The target was the DNA repair protein RadC, from metagenomes.

Target sequence: MEHEVFAVLFLDSQLQLIEYQEMFRGTLASAAVPPREVVKEALKLNAGAIIMAHNHPSGTAEPSSSDCNLTTQIKDALGLIDVRVLDHIVVAGDRTTSFVERGLL

Starting minibinder: DEELLKRLEKIEEELEALGPMGDEFKYKVDFDISDPRDRRNIRGTLMIFRIRLNRRRRFAEKNGKEEVIKKVDELFEMVREIRRELRQ

All structures here were predicted, and all outcomes came from computed interface scores rather than experiments.

The first variant combined Ile48Val, Arg55Ile and Arg83Tyr, and by the score it was far inferior to the starting design, which served as the reference. In the binder's second helix, Ile48 had rested against target Leu9, and Arg55 had formed salt bridges with target Asp87 and Glu101. The variant could not be placed reliably, perhaps because valine has less reach and isoleucine has no charge.

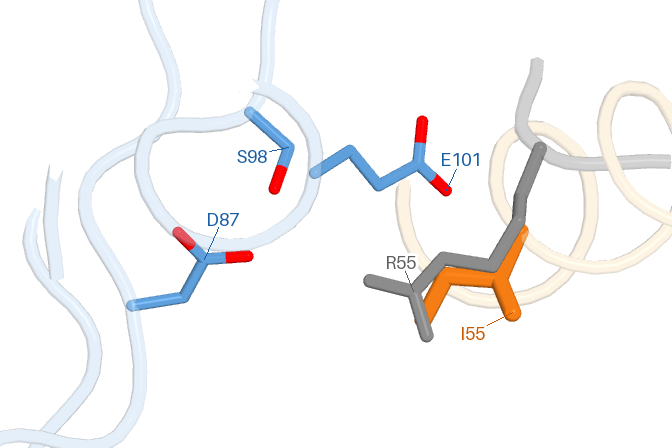
Arg55Ile, with the old side chain in gray, the new one in orange, and target Asp87, Ser98 and Glu101 in blue. Here and below, any dashes link polar atoms that lie close in one sampled model; the text follows the consensus of the predictions, so the two can differ.

Lys26His, Arg43Lys, Arg55Phe and Arg58His also gave a far inferior score. The three arginines, all in the second helix, had paired with target Glu22, Asp87 and Glu101. No dependable complex emerged, but phenylalanine and a mostly neutral histidine seemed poor partners for acidic residues.

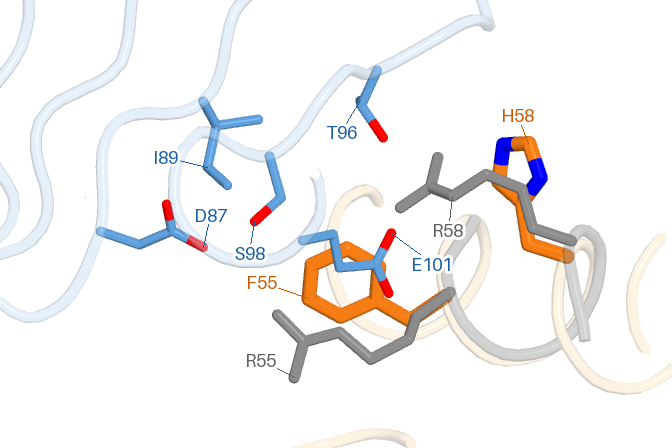
Arg55Phe and Arg58His beside target Asp87, Thr96 and Glu101.

A variant with Arg50Tyr, Asn54Thr and Arg80Lys was inferior by the score. Binder Tyr50 traded a hydrogen bond to the target's Gly93 backbone for packing against Val91 and Thr96. Binder Thr54 still bonded to target Thr96 but not to the Asp94 backbone, and Lys80, in the binder's third helix, touched Asp94 without the former salt bridge. The new packing apparently did not repay these polar losses.

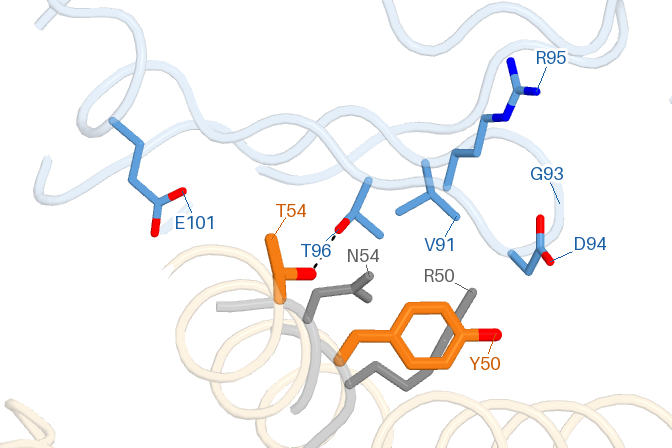
Arg50Tyr and Asn54Thr with target Val91, Gly93, Asp94 and Thr96.

Arg37Ile, Gly44Met and Asn54Ser made the design far inferior by the score, and its placement became uncertain. Binder Gly44 had sat close to target Leu9, Leu17 and Tyr20, where methionine may have lacked room. Serine may also have been too short to reproduce the asparagine's hydrogen bonds to target Asp94 and Thr96.

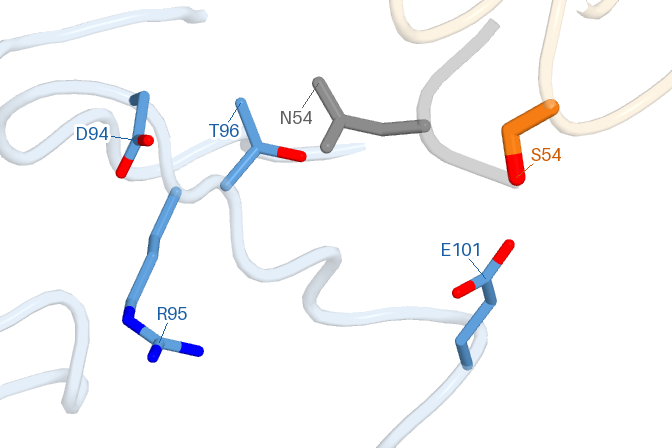
Asn54Ser near target Asp94, Arg95 and Thr96.

With Lys26Leu, Arg40Tyr and Gly44Pro, the score was again far inferior. None of the replaced residues had made more than glancing contact, so lost interactions did not explain the lack of a credible complex. Proline, which cannot donate a backbone hydrogen bond, may have distorted the second helix.

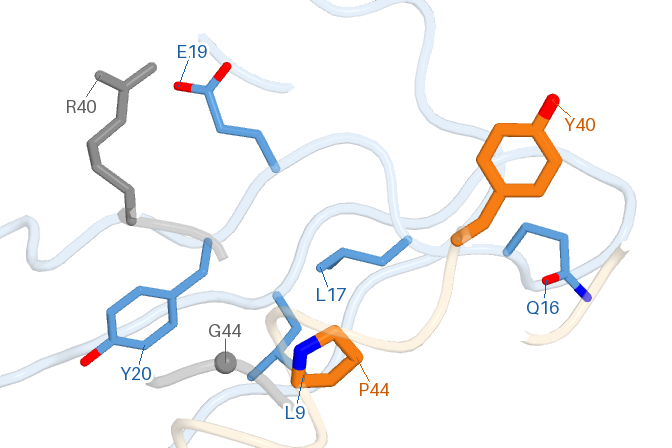
Gly44Pro and Arg40Tyr with target Leu9, Leu17, Glu19 and Tyr20.

Arg40Glu, Asn54His and Arg58Pro together scored as far inferior to the reference. Binder His54 hydrogen-bonded to target Thr96 and Glu101 but gave up the Asp94 backbone. Binder Pro58 kept neither the arginine's bond to the Thr96 backbone nor its salt bridge with Glu101, and it may have strained the helix too.

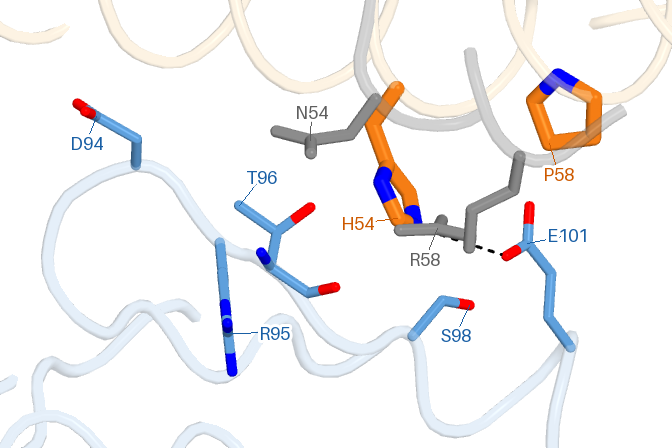
Asn54His and Arg58Pro alongside target Asp94, Thr96 and Glu101.

Next came Arg37Leu, Arg58Tyr and Phe76Arg, a combination far inferior by the score. Arg76, in the binder's third helix, gained a hydrogen bond to the target's Asp94 backbone, but binder Leu37 and Tyr58 found no lasting partners. The gain probably could not offset losing the arginine's hold on target Thr96 and Glu101.

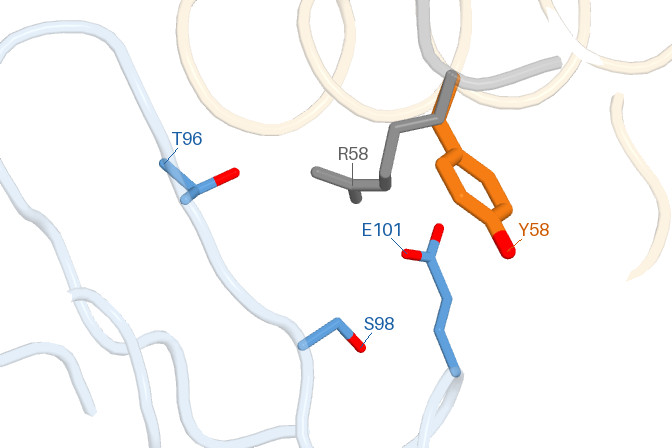
Arg58Tyr with target Thr96, Ser98 and Glu101.

Pairing Arg58Tyr with the loop edits Phe25Asn and Lys26Val produced an inferior score. The tyrosine again failed to engage, and binder Asn41 lost its hydrogen bonds to the backbone of target Ile18 and Tyr20. A new salt bridge from binder Arg83 to target Asp94 may have softened the loss.

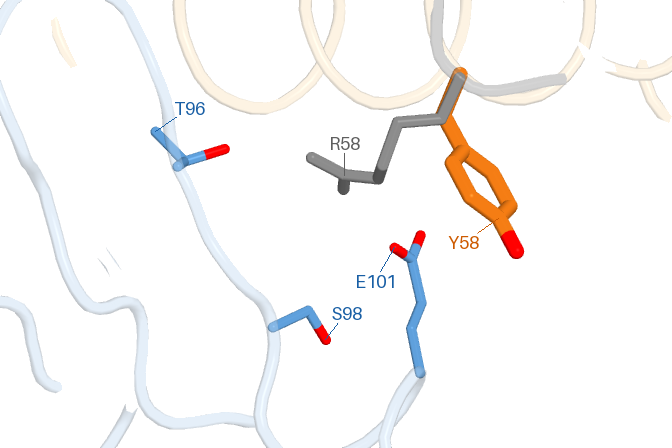
Arg58Tyr shown against target Thr96, Ser98 and Glu101.

Phe25Gln, Asn41Pro, Arg43Glu and Ile51Met left the design far inferior by the score, with no trustworthy arrangement on the target. Proline could not have supplied the asparagine's bonds to the target strand at Ile18 and Tyr20. Reversing the charge at binder position 43 may also have turned attraction to target Glu22 into repulsion.

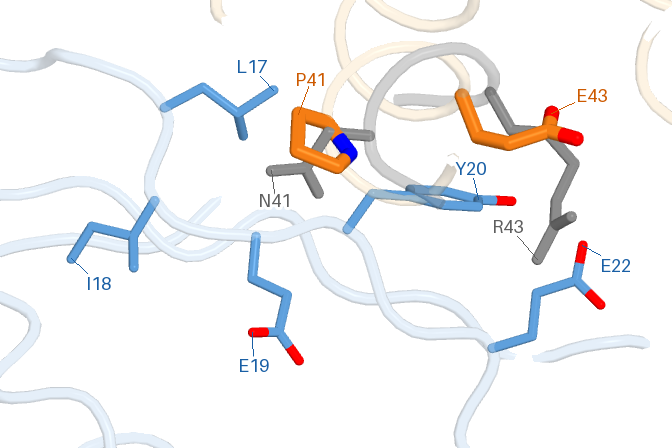
Asn41Pro and Arg43Glu near target Ile18, Tyr20 and Glu22.

Met47Leu, Arg50Leu and Arg52Met, all in the second helix, made a variant superior by the score. Binder Leu47 packed against target Leu9, whereas methionine had contacted target Ala53 and Val91. Binder Leu50 gave up the bond to target Gly93 and lay against Asp94 and Thr96, while position 52 stayed out of contact.

Elsewhere, binder Arg83 picked up a hydrogen bond to the Gly93 backbone, and binder Asn54 gained one to the Thr96 backbone. Compact, helix-friendly leucines may have seated the binder better while other residues satisfied the target's backbone, though no single edit could be credited. This variant became the reference, carrying all three edits forward.

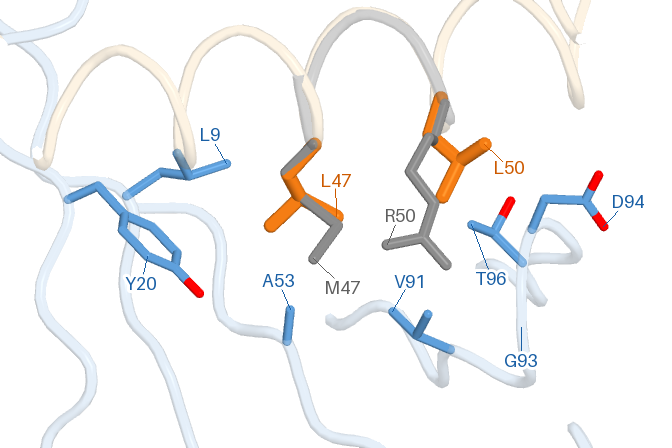
Met47Leu and Arg50Leu among target Leu9, Ala53, Val91, Gly93, Asp94 and Thr96.

Against this new reference, Glu24Ala, Arg37Leu and Leu47Gln gave a far inferior score. The complex could not be modelled with confidence. One plausible cause was the polar glutamine, which replaced the binder leucine that had made a hydrophobic contact with target Leu9.

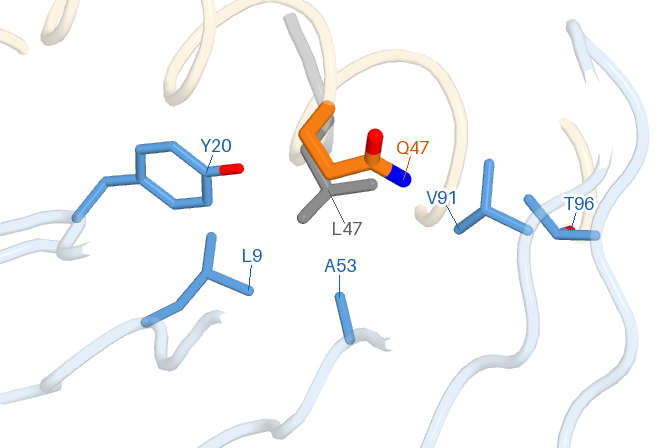
Leu47Gln with target Leu9, Tyr20, Ala53 and Val91.

The variant bearing Lys26Tyr, Gly44Met and Arg58Tyr was far inferior by the score and had no well-defined placement. It probably combined two problems: added bulk where the binder helix approached target Leu9, Leu17 and Tyr20, and loss of the arginine's links to target Thr96 and Glu101.

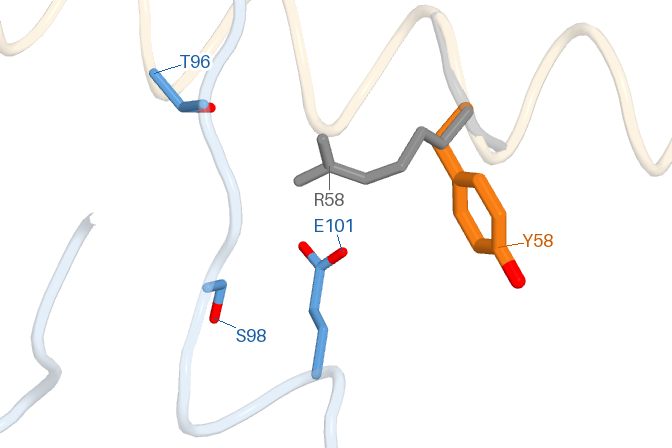
Arg58Tyr, overlaid on the reference's pose, with target Thr96, Ser98 and Glu101.

For Tyr27Phe, Asn41Arg and Arg83His, the score was likewise far inferior. In the reference, binder Asn41 and Arg83 had bonded to the target backbone at Tyr20 and Gly93, respectively, while Tyr27 in the binder's loop had no consistent partner. Disrupting those bonds was a possible cause, but the predicted complex was too uncertain to tell.

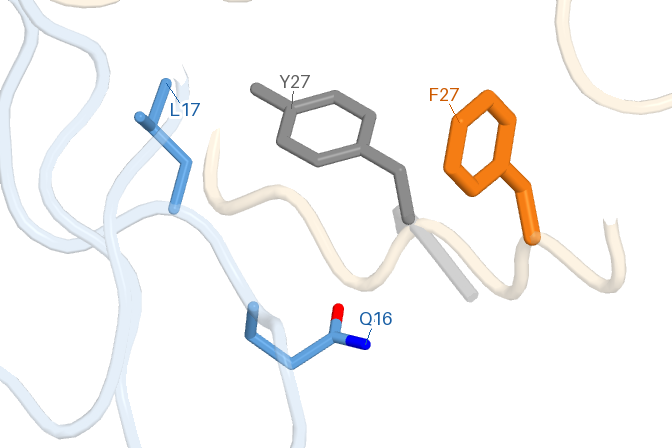
Tyr27Phe, overlaid on the reference's pose, near target Gln16 and Leu17.

Glu24Arg, Phe25Tyr, Phe59Tyr and Phe76Leu together proved superior by the score. Two previously unengaged positions in the binder's loop now reached the target: Tyr25 packed against target Ile51, and Arg24 brushed target Leu15 and Leu86. Neighboring binder Lys26 gained a backbone-to-backbone hydrogen bond with target Leu15 and packing against Gln16, and binder Arg37 settled against target Glu19.

Binder Tyr59 stayed clear of the target, Leu76 only grazed target Asp94 where phenylalanine had packed, and binder Arg55 lost its salt bridge with target Glu101. Bringing the loop into the interface seemed to outweigh these losses, although the edits were not tested separately. All four were kept in the new reference.

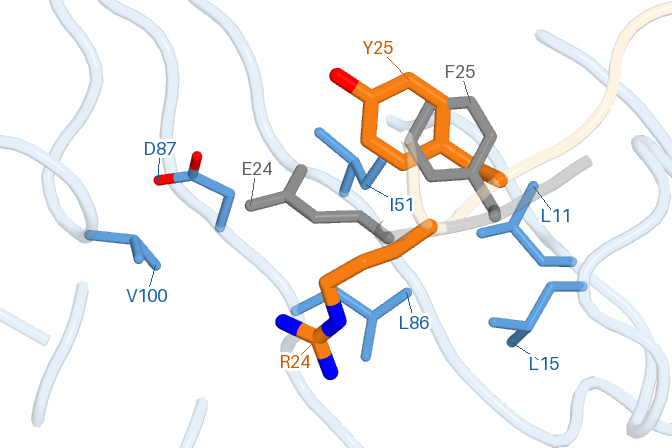
Phe25Tyr and Glu24Arg beside target Leu15, Ile51 and Leu86.

Leu50Asn, Arg55His and Arg80Tyr yielded a score far inferior to that reference. Binder Asn50 only skimmed target Thr96, where leucine had packed, and Tyr80 touched target Asp94 without a salt bridge. Position 55 remained in marginal contact. The binder shifted and gained a few contacts, but its loop lost the packing on target Ile51 and the bond to Leu15, which likely added to the cost.

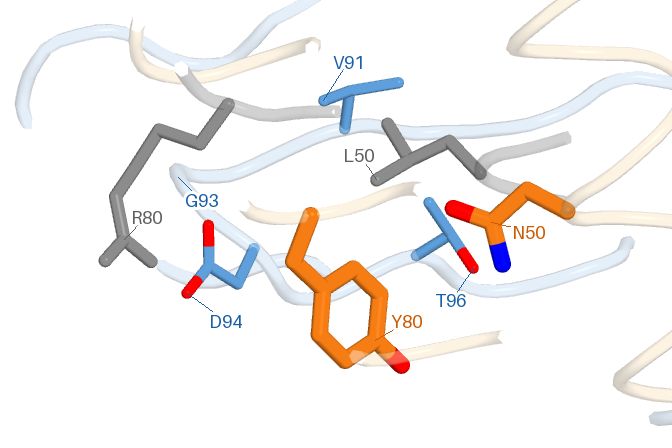
Leu50Asn and Arg80Tyr with target Asp94 and Thr96.

By the score, a variant with Arg40Met, Gly44Pro, Arg58Lys and Arg80Gly was far inferior. Binder positions 40 and 80 lost their salt bridges to target Glu19 and Asp94. Binder Lys58 still paired with target Glu101 but missed the Thr96 backbone, suggesting that arginine offered more than charge. Binder Pro44 pressed against target Leu17 and Tyr20, and the binder moved, losing several loop contacts.

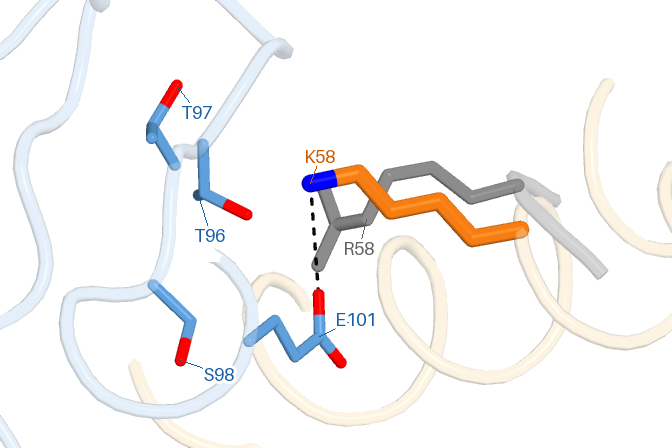
Arg58Lys near target Thr96 and Glu101.

Asn54Val, Arg58Glu and Leu76Ile resulted in a far inferior score and no convincing complex. Valine's side chain could not have hydrogen-bonded to the target backbone at Asp94 and Thr96, and glutamate probably repelled target Glu101. Binder position 76 had little contact to lose.

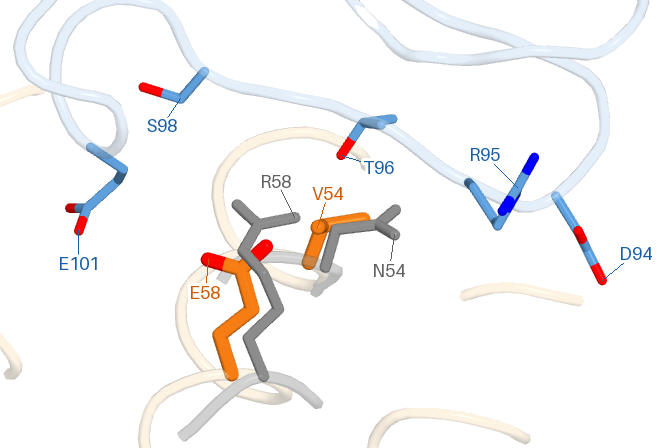
Asn54Val and Arg58Glu with target Asp94, Thr96 and Glu101.

The best design overall carried Glu24Arg, Phe25Tyr, Met47Leu, Arg50Leu, Arg52Met, Phe59Tyr and Phe76Leu. It was far superior to the start by the score, and its interface was predicted with confidence.

Final sequence: DEELLKRLEKIEEELEALGPMGDRYKYKVDFDISDPRDRRNIRGTLLIFLIMLNRRRRYAEKNGKEEVIKKVDELLEMVREIRRELRQ

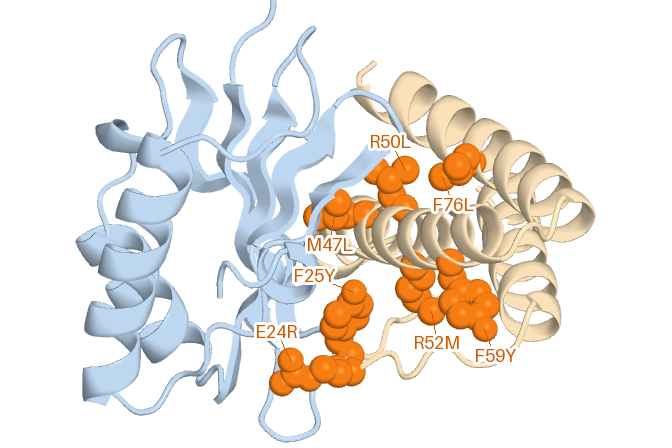
The whole final complex, with the target in pale blue, the binder in pale orange and the side chains that differ from the start as orange spheres.

Taken together, the predictions favored a binder helix with a hydrophobic middle and polar anchors on both sides. In the middle, binder Leu47 and Ile48 covered target Leu9, binder Ile51 met target Ile89, and binder Leu50 lay against target Asp94 and Thr96. On one side, the amide of binder Asn41 bonded to the target backbone at Ile18 and Tyr20, while binder Arg37 and Arg40 paired with target Glu19. On the other, binder Asn54 bonded to the target backbone at Asp94 and Thr96, and binder Arg58 linked target Thr96 and Glu101. Beyond that helix, the favored design used arginines at positions 80 and 83 to hold the target's Gly93–Asp94 loop, an aromatic Tyr25 to meet target Ile51, and the backbone at position 26 to pair with target Leu15.

The predictions disfavored variants that replaced binder Asn41, Asn54 or Arg58, put methionine or proline in place of Gly44, swapped the leucines at 47 or 50 for polar amides, or set acidic side chains opposite target Glu22 or Glu101. Because every variant carried several edits, these preferences remained inferences about the individual positions.